Nanobody variants against the ribonuclease P protein component

The target was the ribonuclease P protein component of Bacillus velezensis.

Target sequence: MKKRNRLKKNEDFQKVFKRGTSMANRQFVLYTLDQPKQEELRVGLSVSKKIGNAVVRNRVKRLIRQAVQEEKELLKPKDFIIIARKPAGDLSFEETKKSLQHLFRKTSLYKKSSSK

Starting nanobody, numbered sequentially along the chain: QVQLVESGGGLVQAGGSLRLSCAASGFGSIIIAMGWYRQAPGKQRELVAAIEEGVLIYYADFVKGRFTISRGNAKNTVYLQMNSLSVEDTAVYYCATKAARGLLENAKEYWGQGTQVTVSS

In silico complex, binder last:
């Protein structure tokens, strides 16, 4: 995942937290905020300390980043924050991707097809 | 019915400390985040601090390391430890939560009635 696709500044996180919408499944919480004239998505990640030590948390972060990278061209150019809940620590990559895809569909983050 | 109960406000001299607490009750819901806002006379309500899953923590710039938000051992409880208080911190402090009625539902914001913090010089 490229630097330009990372939500890094504390004020940007606060803005998404305050003004964005949020939804949870068992493994993740997803916040989203539509930013005017944004051309590329930006993603912030947070992983619960309840998942495990730094090694385990870094693995979970890597799995999320890989899943978002694979979906990147299909997703709307919004700011979002993905928070890994405790059950996310037990997921494989495929399970991580499927769980995130579920939230992306439920929050309407996929670009619409214009074919007709 | 969602209820948020704040406590710990009061009168304190400048340089002093207070610890606010907030307990959420009546939930059949999923708590996504808890936090504190404040509103001083004649000003807009502003975010002070928020905490999500105990890991993602936000502080307003005016906090400058003086305040600490934390989760209690009891579920659905949050604290705000406020140190080095000044007159500018005088405000009503509101507990707030983002909670969803169930999985895969949008979260809504819920607010307490507020607790007064008054800092005298």
């Amino acid at each position: 995942m490229k630097k330009r696709n990372r939500l890094k500044k504390n004020e940007d996180f606060q803005k998404v937290f305050k003004r964005g919408t949020s939804m949870a499944n068992r493994q993740f919480v997803l916040y989203t905020l539509d930013q005017p004239k944004q051309e590329e998505l930006r993603v912030g990640l947070s992983v619960s300390k309840k998942i495990g030590n730094a090694v385990v948390r870094n693995r979970v972060k890597r799995l999320i980043r890989q899943a978002v990278q694979e979906e990147k061209e299909l997703l709307k150019p919004k700011d979002f924050i993905i928070i890994a809940r405790k059950p996310a620590g037990d997921l494989s990559f495929e399970e991580t991707k499927k769980s995130l895809q579920h939230l992306f569909r439920k929050t309407s983050l996929y670009k619409k097809s214009s074919s007709k | 019915q969602v209820q948020l109960v704040e406590s710990g406000g009061g009168l304190v001299q400048a340089g002093g400390s207070l610890r606010l607490s907030c307990a959420a009750s009546g939930f059949g819901s999923i708590i996504i985040a808890m936090g504190w806002y404040r509103q001083a006379p004649g000003k807009q309500r502003e975010l002070v601090a928020a905490i999500e899953e105990g890991v993602l923590i936000y502080y307003a710039d005016f906090v400058k390391g003086r305040f600490t938000i934390s989760r209690g051992n009891a579920k659905n409880t949050v604290y705000l430890q406020m140190n080095s208080l000044s007159v500018e911190d005088t405000a009503v402090y509101y507990c707030a939560t983002k909670a969803a009625r169930g999985l895969l539902e949008n979260a809504k914001e819920y607010w307490g009635q507020g607790t007064q913090v008054t800092v005298s010089s």

All structures and binding effects described here were inferred by computation, not observed in experiments.

Step 1 introduced L103T in CDR3, where the leucine rested against target Asn25. The variant was a far poorer predicted binder than the starting design, which remained the reference. It could not be placed reliably on the target, so contacts offered no explanation, although threonine may have been too small or polar.

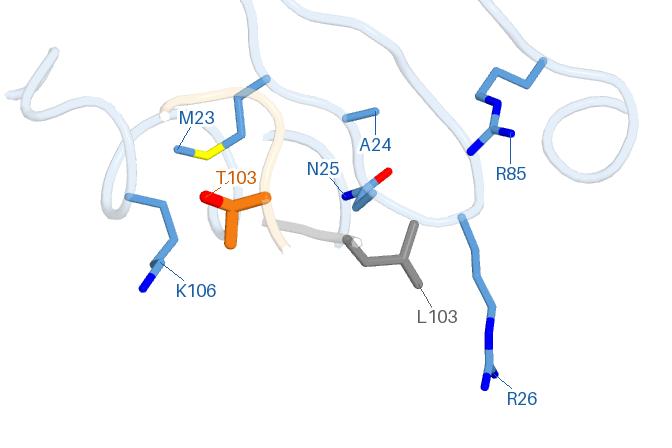
L103T laid onto the earlier pose near target Ala24, Asn25 and Arg26, with the old side chain gray, the new one orange and target residues blue. These views use one predicted model apiece and draw its polar contacts as dashes; some don't hold up in repeat predictions, and the text doesn't count them.

Step 2, N106F, replaced a CDR3 asparagine that only grazed target Ser22 and Met23. The mutation was predicted to be advantageous and entered the reference. Phe106 lay against target Thr21, Met23 and Thr107, probably burying nonpolar surface that asparagine had left exposed.

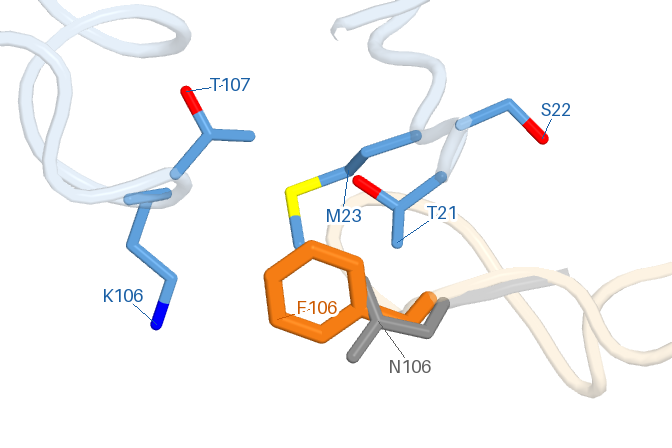
N106F beside target Thr21, Met23 and Thr107.

Step 3 combined A33L+L56Q+F106K. Ala33 in CDR1 had touched target Phe17, Leu56 in CDR2 target Ser46, and Phe106 the patch around target Met23. This was a much poorer predicted binder and was discarded. Leu33 met target Tyr31, Gln56 had no stable partner, and Lys106 merely brushed the surface. Losing two hydrophobic side chains and crowding position 33 could each have contributed.

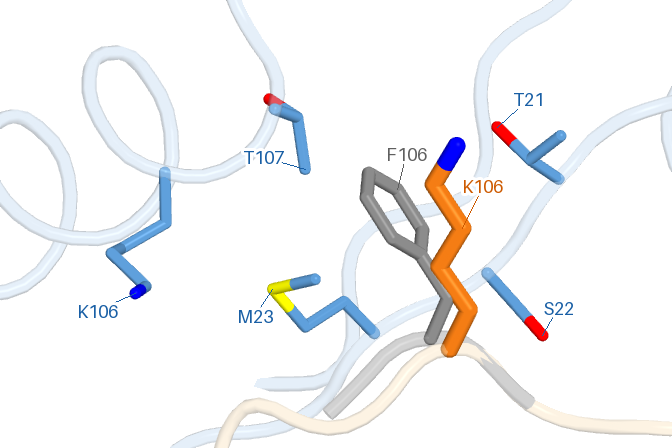
F106K near target Thr21, Ser22 and Met23.

In step 4, A33W alone replaced the alanine touching target Phe17. It was predicted to be damaging and was dropped. Trp33 reached target Phe17 and Tyr31, but binder Leu47 and Tyr58 lost contact with target Phe17 and Phe13, respectively. The bulky ring seemingly unsettled the surrounding interface.

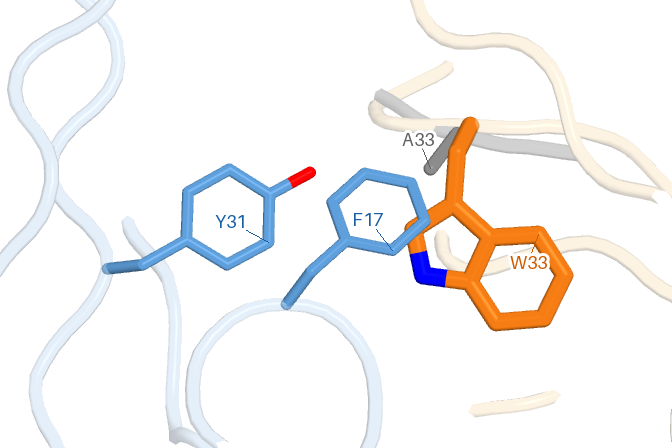
A33W with target Phe17 and Tyr31.

Step 5 made E52L+E53D+G102R. In CDR2, Glu52 lay against target Phe17, Tyr31 and Ile83, and Glu53 formed a salt bridge with target Arg85; Gly102 in CDR3 had no lasting contact. The result was a better predicted binder and became the reference. Leu52 kept the same neighbors, Asp53 retained the salt bridge while touching target Val29 and Ile83, and Arg102 stayed unengaged. Removing a charge from a hydrophobic patch was a plausible benefit, though no mutation was tested separately.

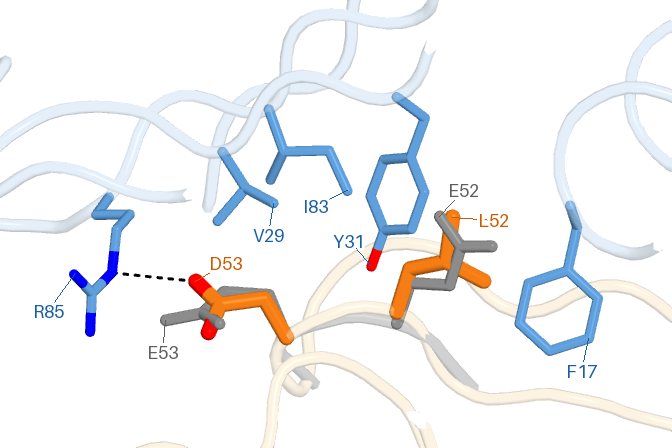
E52L+E53D among target Phe17, Val29, Tyr31, Ile83 and Arg85.

Step 6, E105W, altered a CDR3 glutamate in glancing contact with target Ser22 and Met23. It was predicted to be severely damaging, so Glu105 stayed. Tryptophan made little contact itself, while binder Ile32 lost its packing and backbone hydrogen bond with target Tyr31, and framework Tyr37 left target Lys18. The harm may therefore have been indirect, through a shifted loop or binding orientation.

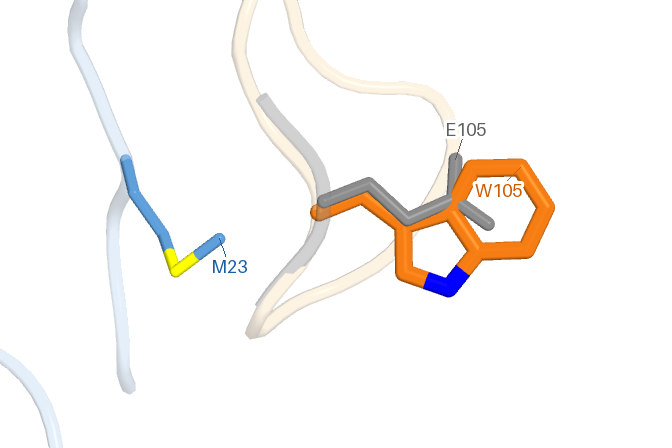
E105W near target Met23.

Step 7 applied Y59H to a CDR2 residue whose backbone was hydrogen-bonded to target Asn10. Predicted binding was essentially unchanged, and the reference stood. His59 made the same bond, as might be expected of a main-chain interaction.

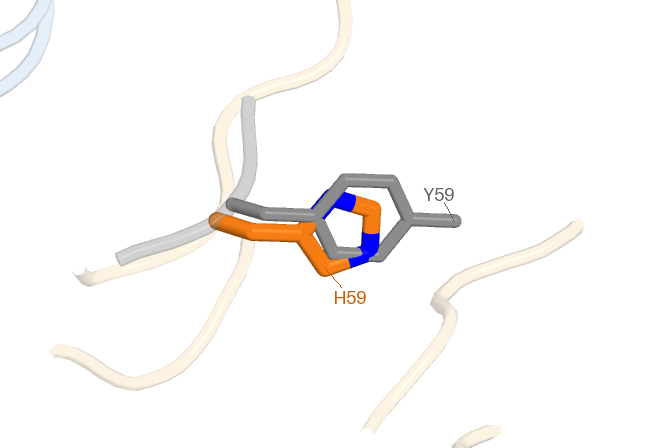
Y59H, with no target residue near enough to draw.

Step 8 combined Y58L+L104G+F106P. Tyr58 in CDR2 touched target Gln14, and Phe106 covered target Thr21, Met23 and Thr107. Leu104 in CDR3 contacted target Asn25, His102 and Lys106 and shared a backbone hydrogen bond with target Ala24. This variant was a far better predicted binder, and all three mutations were carried forward. Leu58 settled against target Phe13 and Phe17, Gly104 preserved the backbone bond, and Pro106 still met target Met23. Framework Asp61 also gained a hydrogen bond to target Asn10. Leucine may have fitted the aromatic face of the helix better, and glycine and proline may have favored the bound loop shape, but their contributions could not be separated.

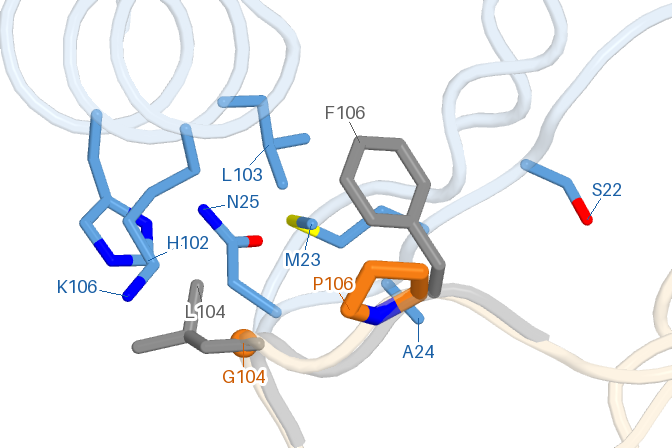
L104G+F106P alongside target Met23, Ala24, Asn25 and His102.

Step 9, Y59V+G104Q+A107T, changed residues that bonded through their backbones: Tyr59 to target Asn10 and Gln14, Gly104 to target Ala24, and Ala107 in CDR3 to target Ser22. The set was predicted to be tolerated, without gain, and was not adopted. All those bonds persisted, while Gln104 and Thr107 added hydrogen bonds to target His102 and Ser22, respectively. The new bonds perhaps only repaid the cost of displacing water.

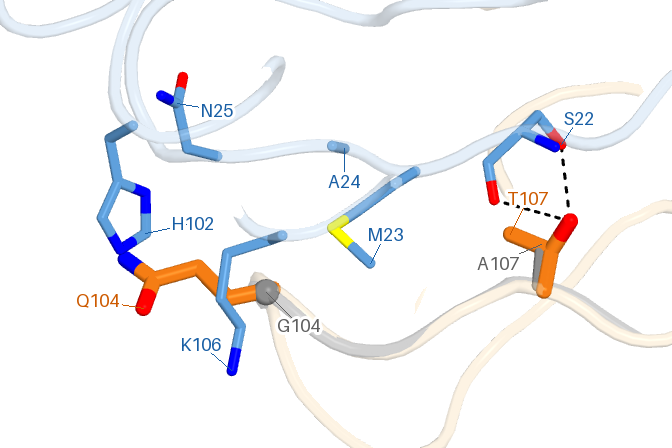
G104Q+A107T with target Ser22, Ala24, Asn25 and His102.

Step 10 placed S29F+I32L+A33G in CDR1. Ser29 had no regular partner, Ile32 touched target Ser22 and Val29 and bonded through its backbone to target Tyr31, and Ala33 met target Phe17. The variant was a comparable predicted binder, leaving the reference unchanged. Phe29 remained free, Leu32 additionally reached target Met23 and Ala24, and Gly33 kept only faint contact. Small gains and losses may have cancelled.

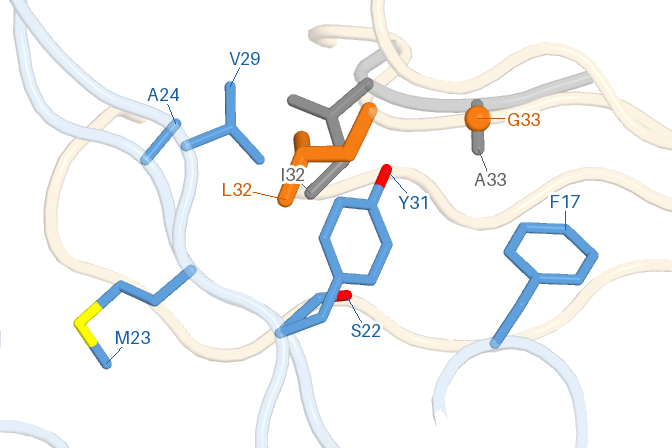
I32L+A33G near target Phe17, Ser22, Val29 and Tyr31.

In step 11, L103I replaced a leucine that by then contacted target Ala24, Asn25 and Arg26. The mutation was predicted to be neutral and was not retained. Ile103 touched only target Asn25. Together with the threonine result on the starting design, this suggested that hydrophobic bulk mattered more here than exact shape.

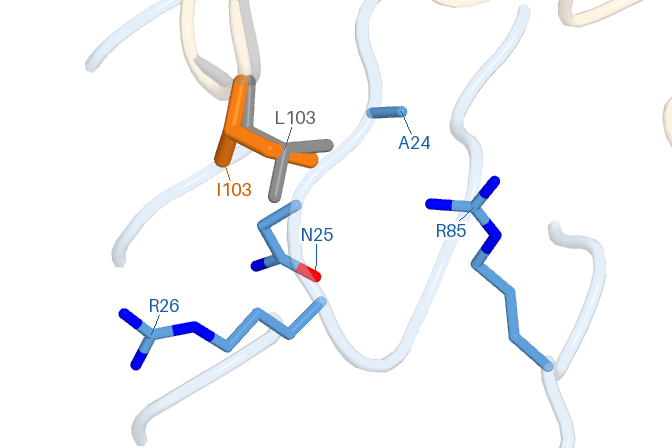
L103I beside target Ala24, Asn25 and Arg26.

Step 12 made the same exchange in CDR2, L52I, where leucine sat against target Phe17, Tyr31 and Ile81. It gave a poorer predicted binder, and Leu52 was kept. Ile52 contacted target Ile83 instead of Ile81, and binder Ile32 lost its backbone bond to target Tyr31. Branching next to the backbone probably fitted this site less well.

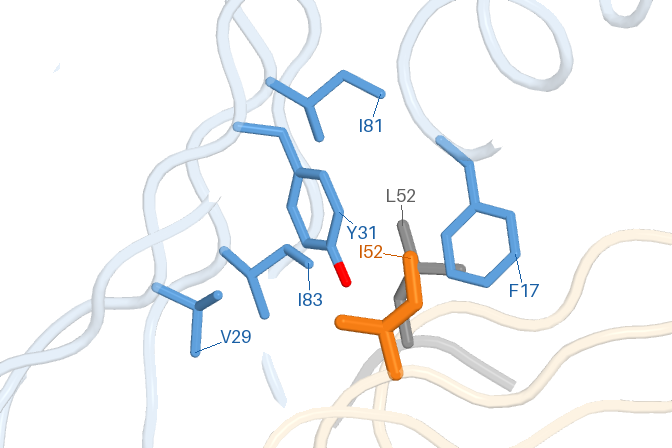
L52I among target Phe17, Tyr31, Ile81 and Ile83.

Step 13, V55Y, changed a CDR2 valine that lay on the target strands at Ser46, Val47, Ser48 and Ile83. The mutation was predicted to be damaging and was set aside. Of these partners, Tyr55 kept only Ser48, suggesting that the ring was too large to sit where valine had.

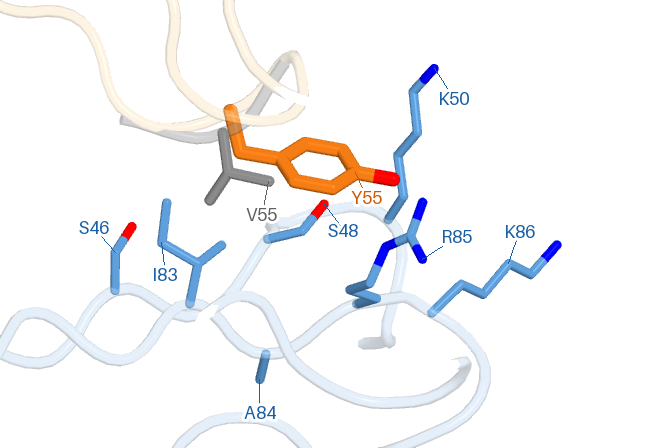
V55Y near target Ser46, Ser48 and Ile83.

Step 14 introduced L52P+K98T+P106N. Leu52 occupied its hydrophobic site, Lys98 in CDR3 lay along target Phe17 and hydrogen-bonded to that residue's backbone, and Pro106 touched target Met23. A far poorer predicted binder resulted, and the reference was retained. Pro52 fell short of target Ile81, Thr98 lost both interactions with target Phe17, and Asn106 only skimmed the surface. Any of these losses could have mattered.

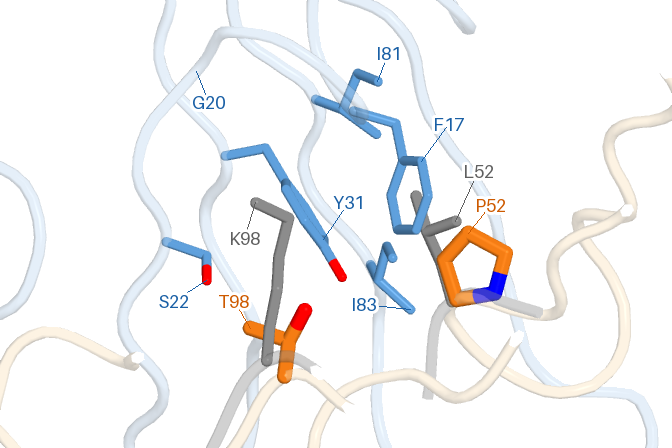
L52P+K98T with target Phe17, Ser22, Tyr31 and Ile81.

Step 15 combined L52V+L103A+A107V. Leu52 contacted target Phe17, Tyr31 and Ile81, Leu103 spanned target Ala24 to Arg26, and Ala107 paired with the backbone of target Ser22. The combination was predicted to be strongly damaging and was rejected. Val52 traded target Ile81 for Ile83, as isoleucine had, Ala103 made scant contact, and Val107 touched target Ser22 without the backbone bond. Reduced hydrophobic burial and disrupted backbone pairing were both plausible causes.

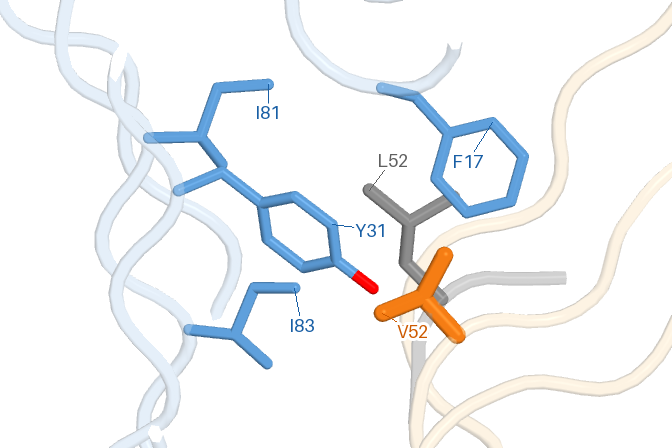
L52V among target Phe17, Tyr31, Ile81 and Ile83.

Step 16, Y59R, replaced the tyrosine whose backbone bonded to target Asn10 and Gln14. Arginine was predicted to be tolerated but no improvement, so tyrosine remained. Both bonds survived, again implying that this side chain mattered little.

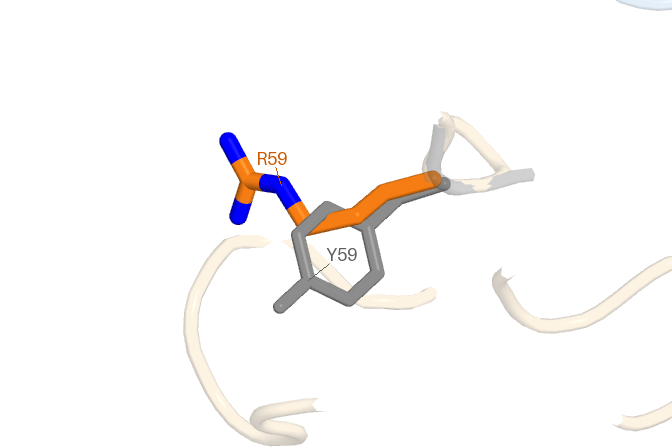
Y59R, with no target residue within drawing distance.

The best design overall was the reference established in step 8, carrying E52L+E53D+Y58L+G102R+L104G+N106P. It was a far better predicted binder than the starting nanobody, and its interface was modelled with confidence.

Final sequence: QVQLVESGGGLVQAGGSLRLSCAASGFGSIIIAMGWYRQAPGKQRELVAAILDGVLILYADFVKGRFTISRGNAKNTVYLQMNSLSVEDTAVYYCATKAARRLGEPAKEYWGQGTQVTVSS

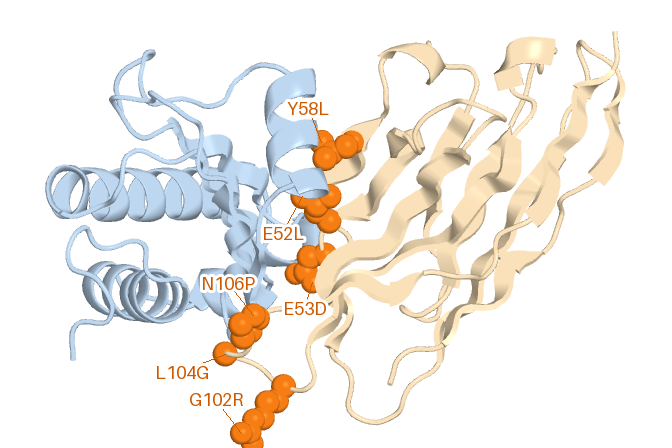
The final complex, with the target pale blue, the nanobody pale orange and side chains differing from the start as orange spheres.

Overall, the predictions favored medium-sized aliphatic side chains from CDR2 on the target's hydrophobic surface: Leu52 against target Phe17, Tyr31 and Ile81, Leu58 against target Phe13 and Phe17, and Val55 and Leu56 around target Ser46 and Ile83. The best designs surrounded this core with a small residue at binder position 33, an acid at 53 facing target Arg85, and Lys98 reaching the backbone of target Phe17. In CDR3, the models favored leucine or isoleucine at 103, a nonpolar ring at 106 against target Met23, and backbone pairing of positions 104 and 107 with target Ala24 and Ser22. Binder position 59 accepted varied side chains. The predictions argued against large aromatics at binder positions 33, 55 and 105, β-branching at 52 and small side chains at 103, and, on the evidence of combined mutations only, against losing Leu56, Lys98 or the backbone bond at 107.